Reading the interface of a nanobody designed against a class IV alcohol dehydrogenase

The target, a class IV alcohol dehydrogenase from Bacillales or possibly one domain of it: MTNVISVEELIKNKVKYEKSDDKIITATLAVPSINGNVKLSFTKNDIHDFHDTTKNIDPNLPKNEADELYGNAGYNLVYSIVAEPNLRNKELQEAYGCKEPFEIVKKIFEEGETGDIMDFAFTKAGFKNGKVVEVEDLKN

The starting nanobody: QVQLVESGGGLVQPGGRLRLSCAASGFTSFFYLVQWYRQSPGTERELVAAIYFDGSSTDYGDSVKGRFTISRDNAKTTVYLEMNSLKPEDTATYYCSARRFGRYYWGRGTQVTVSS

Predicted complex (target, then binder):
Amino acid sequence: MTNVISVEELIKNKVKYEKSDDKIITATLAVPSINGNVKLSFTKNDIHDFHDTTKNIDPNLPKNEADELYGNAGYNLVYSIVAEPNLRNKELQEAYGCKEPFEIVKKIFEEGETGDIMDFAFTKAGFKNGKVVEVEDLKN
Amino acid sequence: QVQLVESGGGLVQPGGRLRLSCAASGFTSFFYLVQWYRQSPGTERELVAAIYFDGSSTDYGDSVKGRFTISRDNAKTTVYLEMNSLKPEDTATYYCSARRFGRYYWGRGTQVTVSS
Repeated sequence: MTNVISVEELIKNKVKYEKSDDKIITATLAVPSINGNVKLSFTKNDIHDFHDTTKNIDPNLPKNEADELYGNAGYNLVYSIVAEPNLRNKELQEAYGCKEPFEIVKKIFEEGETGDIMDFAFTKAGFKNGKVVEVEDLKN
Repeated sequence: QVQLVESGGGLVQPGGRLRLSCAASGFTSFFYLVQWYRQSPGTERELVAAIYFDGSSTDYGDSVKGRFTISRDNAKTTVYLEMNSLKPEDTATYYCSARRFGRYYWGRGTQVTVSS
């Protein structure tokens, strides 16, 4: 990257550069334990909702209660951002004996896969972006 | 297997400072919440500080607010607890914990002793 970005480039490519919490992020991820892919569709607001939920958890709760609340927040996030397969499908929910809708995530994904999907979503939403660095003028 | 390793504990005089470190080994995944707890013999574990995945959202226990600062390195692989204006009441074993989704990892702890 050798050039200062131009006003014309920023204007011409507004859709590319404009940041918005409502911008839809999509991706297709391979999930080994089900030998298949899932498609994500979500926005930065899904990540904000997860953060708001976890920040409201009482930091002094006993470990077991805290584990459940943080775990459920994570399952709900993945439940919300996986668009295909349709995890809200009632026949699917019934087949796996789900009492709460997000339980389908617990039943079809390994814990590690759930965490990997969350890590991916955080990264794509900009919470693990590259860093701003000073550009050296010359490499002689 | 993930292991959390605390370091930086030791003996320090009242009013002194220490920096604790918490590093994950064998695992480079993102932890969305990292916490420091402390415990003295015969007491329940208490929250000291927490830092969230955004690196800027933090929480502190009332007894350490204003004196301790939790932070992450730029690579987000190490979490620090800067402890200033240490008091004898801060004497405890300090534990790092990290949460990646539904998994909760604990370190073995590092001893901090504040005594003249």

Numbering runs sequentially along each chain and follows no antibody scheme. The site was mostly helical, with an aromatic patch around target Phe50, His51, Tyr70 and Phe127, a glycine-rich surface at Gly71, Gly74 and Gly115, and acids including Asp67, Glu111 and Asp119. The nanobody's CDR1 and CDR2 loops covered the aromatic patch, while CDR3 faced the glycines and acids. All structures and effects on binding were computed, and none was measured.

The first variant combined L33E, Y52L and F53N and was predicted to diminish binding sharply against the starting design, which remained the incumbent. Binder Leu33 had rested on target Tyr70, binder Tyr52 on target His51, Thr54 and Lys55, and binder Phe53 on target Ile47, His51 and Phe127. The variant could not be placed reliably. Removing two rings and adding polar groups probably suited this patch poorly, though no single swap could be blamed.

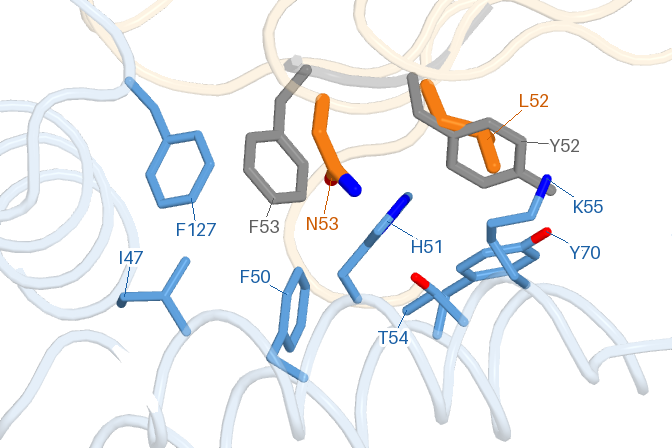
F53N and Y52L are laid onto the earlier pose near target Ile47, His51 and Phe127, with old side chains gray, new ones orange and target residues blue. Dashes in these pictures mark polar contacts in a single prediction; the text counts only contacts that most of the models share.

Pairing Y32W with F53E was also predicted to diminish binding greatly. Binder Tyr32 had lain against target Phe50 and Tyr70, and no dependable pose emerged after the swaps. Tryptophan may have been too bulky there, or a charge at binder position 53 too costly to bury.

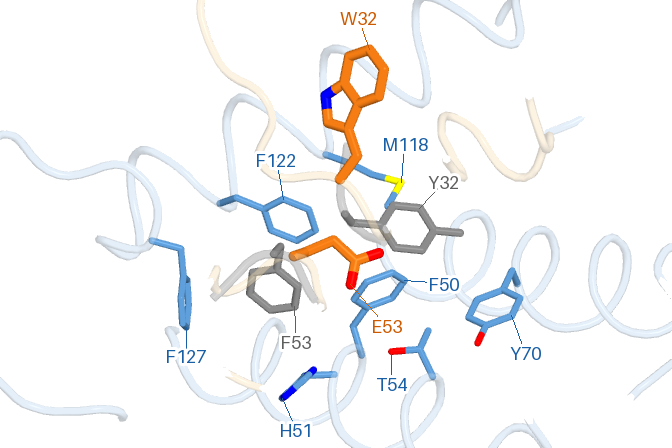
Y32W and F53E are overlaid on the earlier pose beside target Phe50, His51, Tyr70 and Phe127.

Together, F30T and Y104H were predicted to boost binding, and this variant became the incumbent. Binder Phe30 had leaned on target Phe122 and Lys128, whereas threonine touched target Asp119 and made a backbone hydrogen bond to Lys128. At binder position 104, packing against target Lys63 and Asp67 gave way to a hydrogen bond with Asp67. Binder Tyr32 also reached target Phe122, while binder Arg100 lost its packing against target Gly115. Smaller polar residues plausibly suited these charged surroundings, but their contributions could not be separated.

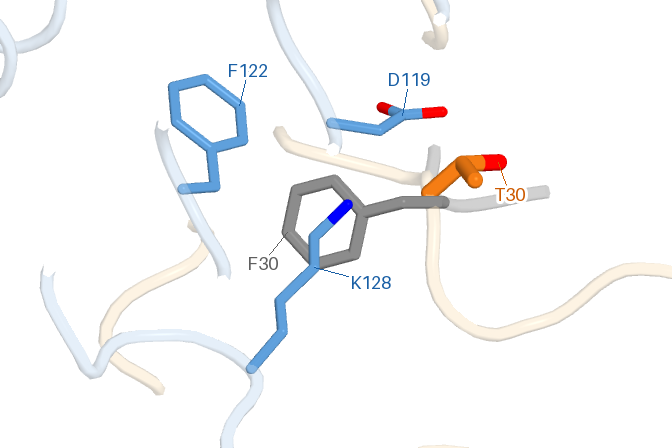
F30T is shown with target Asp119, Phe122 and Lys128.

F101L alone was predicted to boost binding and was carried forward. Binder Phe101 had covered target Gly71, Gly74, Tyr75, Glu111, Thr114, Gly115 and Met118. Leucine gave up the last two but formed a hydrogen bond between its backbone and that of Gly71. Glycines leave a helix backbone exposed, so the smaller side chain may have let the loop settle closer. Elsewhere, binder Ser29 gained a hydrogen bond to target Asp119, binder Tyr32 traded target Tyr70 for Met118, and framework contacts with target Pro59 were lost.

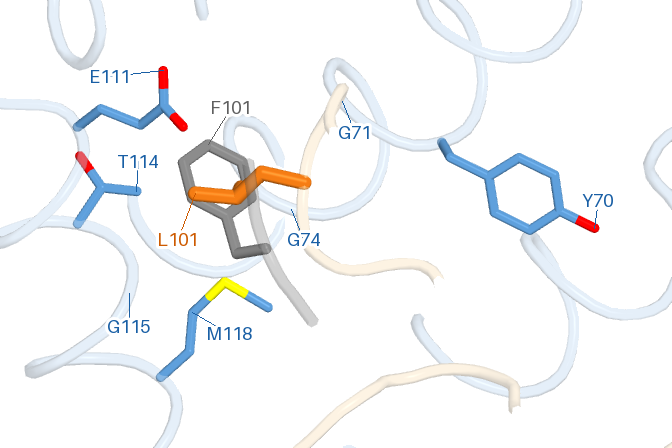
F101L is shown among target Gly71, Gly74, Glu111, Thr114 and Met118.

Y52F with L101P was predicted to diminish binding severely, and left no trustworthy pose. Proline lacks a backbone amide hydrogen and restricts loop shape, so it could have disrupted the bond to target Gly71. Binder Tyr52 also lost its hydroxyl near target His51 and Lys55, which may have contributed.

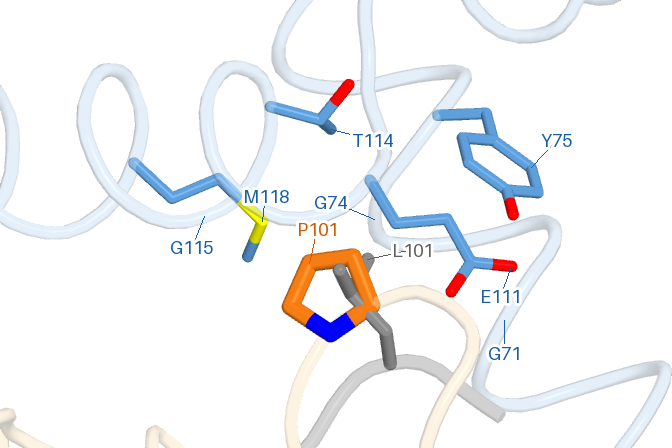
L101P appears beside target Gly71, Tyr75 and Thr114.

The variant carrying T30Q and L101F was predicted to diminish binding steeply. It altered binder Thr30, which had hydrogen-bonded to target Lys128, and restored the ring that had already fared worse than leucine. Its placement was too uncertain to show what glutamine added to the loss.

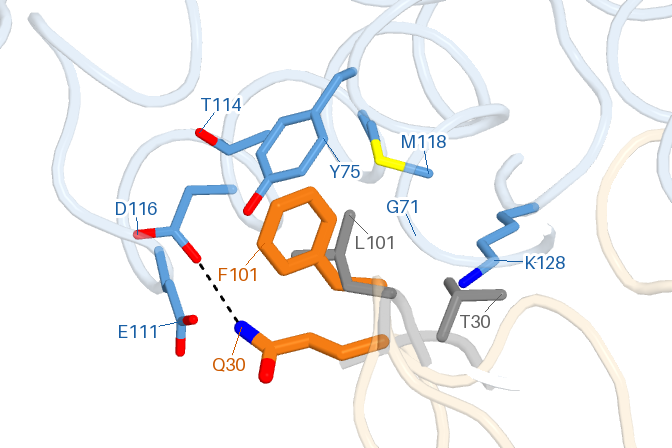
T30Q and L101F are drawn with target Gly71, Tyr75, Met118 and Lys128.

Q35L, G102E and H104Q were jointly predicted to boost binding, giving a new incumbent. Binder Gln35 had lacked a steady partner, while leucine found a nonpolar one in target Pro59. Binder Gly102 had only grazed the surface, but glutamate lay against target Asp67 and Tyr75 and hydrogen-bonded to the tyrosine, despite the like charge of nearby target Glu111. Binder position 104 made little contact before or after. The new contacts at 35 and 102 offered a likely explanation, although neither swap was tested alone.

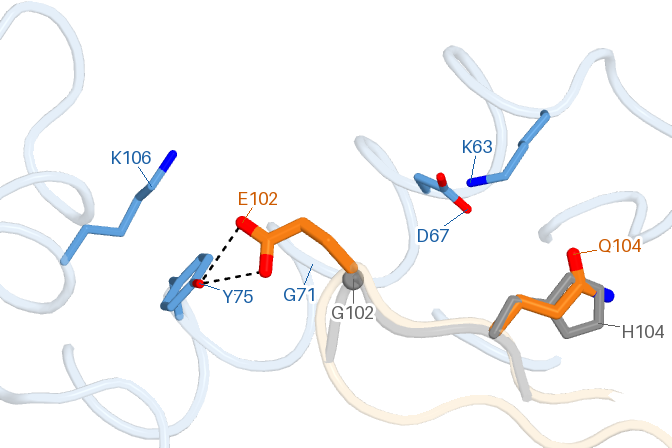
G102E and H104Q are shown near target Lys63, Asp67 and Tyr75.

Combining L101V and E102N was predicted to diminish binding greatly. Binder Val101 still touched target Tyr75 and Thr114 but lost Gly74, Glu111 and the backbone bond to Gly71. Binder Asn102 kept a hydrogen bond to target Tyr75 without glutamate's packing. Both side chains may have been too short, and any relief of charge repulsion failed to compensate.

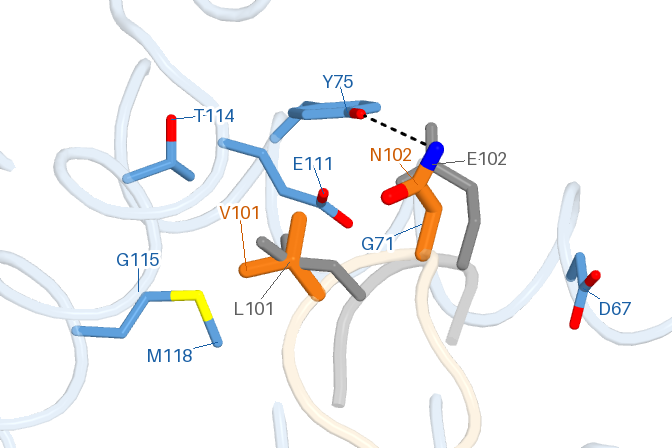
L101V and E102N appear with target Asp67, Gly71, Tyr75 and Glu111.

R99K was predicted to diminish binding by a wide margin. Binder Arg99 had formed a salt bridge with target Asp67 and rested against Ala66 and Tyr70. Lysine retained the bridge and Tyr70 but lost Ala66, and binder Leu101 slipped away from target Glu111. Positive charge was apparently insufficient, and arginine's broad, flat tip may have helped seat the loop.

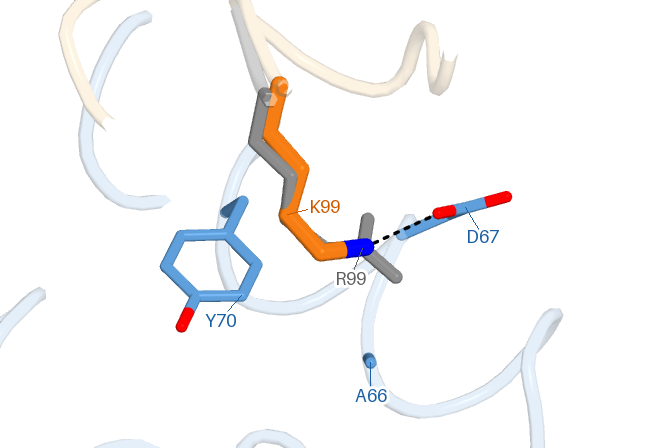
R99K is shown against target Ala66, Asp67 and Tyr70.

In CDR1, S29Y was predicted to diminish binding heavily. Binder Ser29 had hydrogen-bonded to target Asp119, whereas tyrosine found no lasting partner. Binder Thr30 lost its backbone bond to the same aspartate and its contact with target Phe122, as binder Phe31 moved onto both residues. Binder Tyr32 also left target Phe50. The large ring seemed to have rearranged the loop.

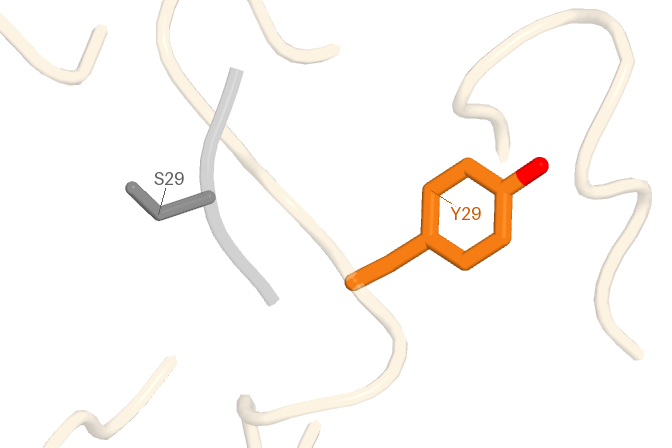
S29Y is shown with the old binder laid onto the new pose and no target residue near enough to draw.

R100Q, L101W and R103S together were predicted to diminish binding drastically. In the incumbent, binder Arg100 formed a salt bridge with target Asp119 and a hydrogen bond to the Gly115 backbone, while binder Arg103 paired with target Glu111. No reliable pose was found. Losing positive charges over an acidic surface and crowding the glycines with tryptophan were both plausible causes.

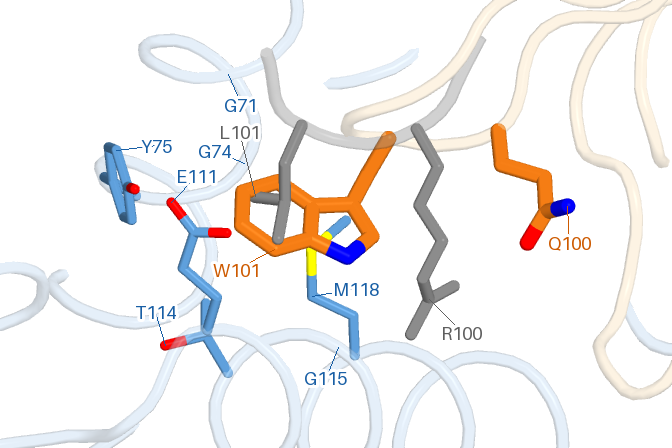
R100Q and L101W are drawn near target Gly71, Glu111 and Gly115.

On its own, L101Y was predicted to diminish binding sharply, leaving the nanobody without a well-defined placement. Tyrosine probably fitted poorly where leucine had nestled by target Gly71 and Gly74. Since phenylalanine had been accommodated in earlier designs, the added hydroxyl may have been a particular burden.

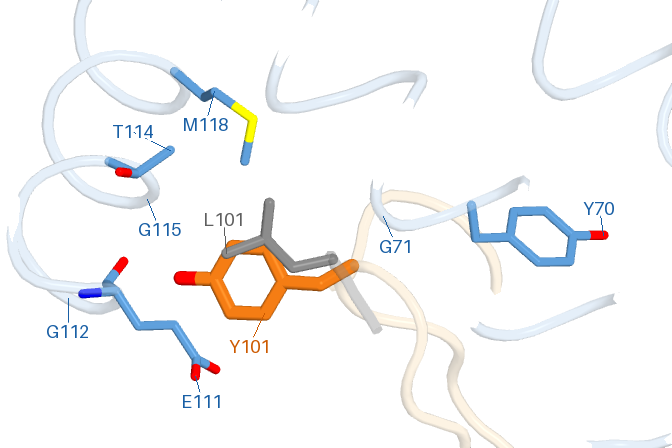
L101Y is superimposed on the earlier pose by target Gly71, Glu111, Thr114 and Gly115.

A variant with Y52L, D54G and R99F was predicted to diminish binding strongly. It removed the binder ring beside target His51 and Lys55 and the charge that paired with target Asp67. Binder Asp54 had merely brushed target His51 and Phe127, though glycine could have loosened CDR2. With no credible pose, these remained conjectures.

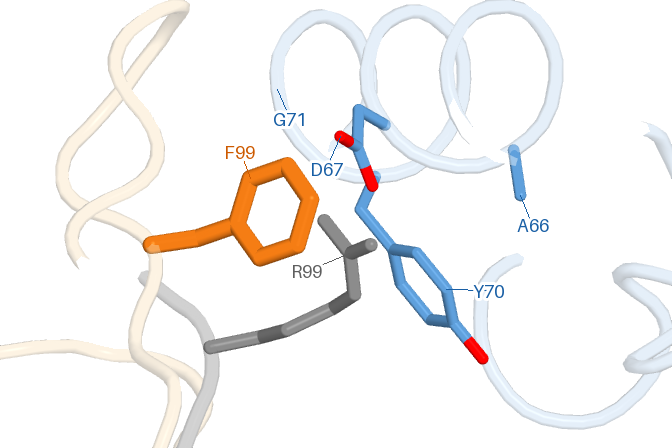
R99F appears beside target Ala66, Asp67 and Tyr70.

The single swap R103N was predicted to diminish binding greatly. Binder Arg103 had lain against target Glu111 in a salt bridge, and asparagine offered only a hydrogen bond. Binder Leu35 also lost target Pro59. This suggested that a short, neutral partner could not replace arginine's charge and reach.

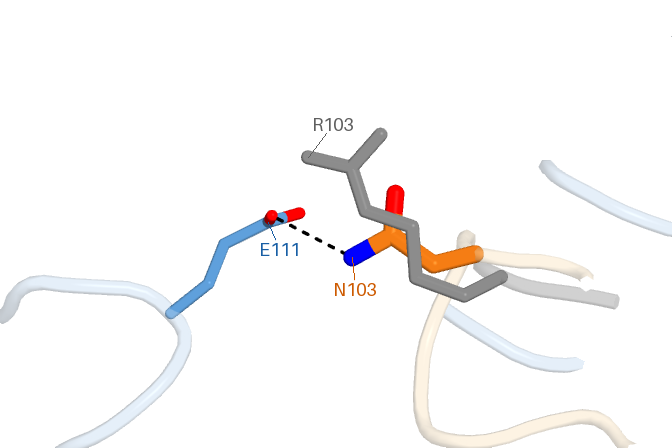
R103N is shown with target Glu111.

Y32A, D54S and R103Y were predicted to diminish binding severely. Binder Tyr32 had spanned target Phe50, Tyr70 and Met118, but alanine reached only Phe50. Binder position 54 stayed marginal, and binder Tyr103 touched and hydrogen-bonded to target Glu111 without a salt bridge. Lost aromatic packing and lost charge probably both mattered.

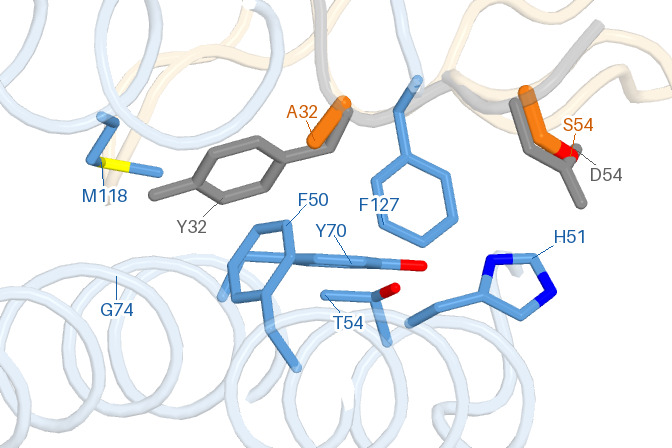
Y32A and D54S are drawn with target Phe50, His51, Tyr70 and Met118.

The best design overall carried F30T, Q35L, F101L, G102E and Y104Q, the last by way of histidine. These swaps were predicted to boost binding greatly over the start, with a confidently modelled interface.

Its sequence: QVQLVESGGGLVQPGGRLRLSCAASGFTSTFYLVLWYRQSPGTERELVAAIYFDGSSTDYGDSVKGRFTISRDNAKTTVYLEMNSLKPEDTATYYCSARRLERQYWGRGTQVTVSS

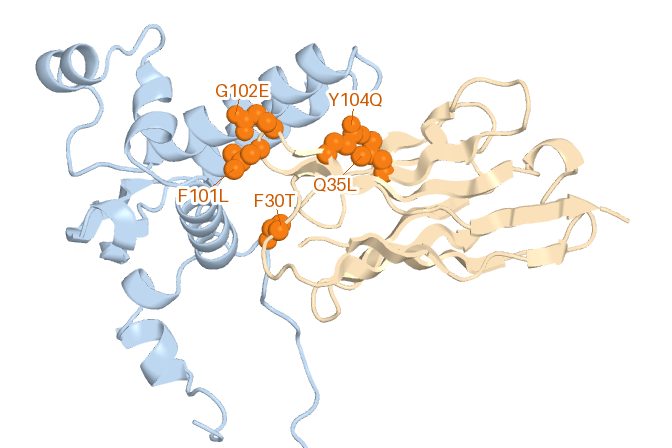
The whole final complex shows the target in pale blue and the binder in pale orange, with side chains changed from the start as orange spheres.

For this target, the predictions favored leucine at binder position 101, with its backbone bonded to target Gly71, flanked by arginines at 99, 100 and 103 facing target Asp67, Asp119 and Glu111 respectively. They favored small hydroxyl residues at binder positions 29 and 30, near target Asp119. Single swaps supported the choices at 29, 99, 101 and 103. Combined swaps pointed less directly to the others, and to aromatic rings at binder positions 32, 52 and 53, leucines at 33 and 35, and glutamate at 102. The predictions argued against rings at 101, bulk at 29, lysine at 99 and a neutral residue at 103, and more tentatively against proline or valine at 101 and polar replacements over the target's aromatic patch.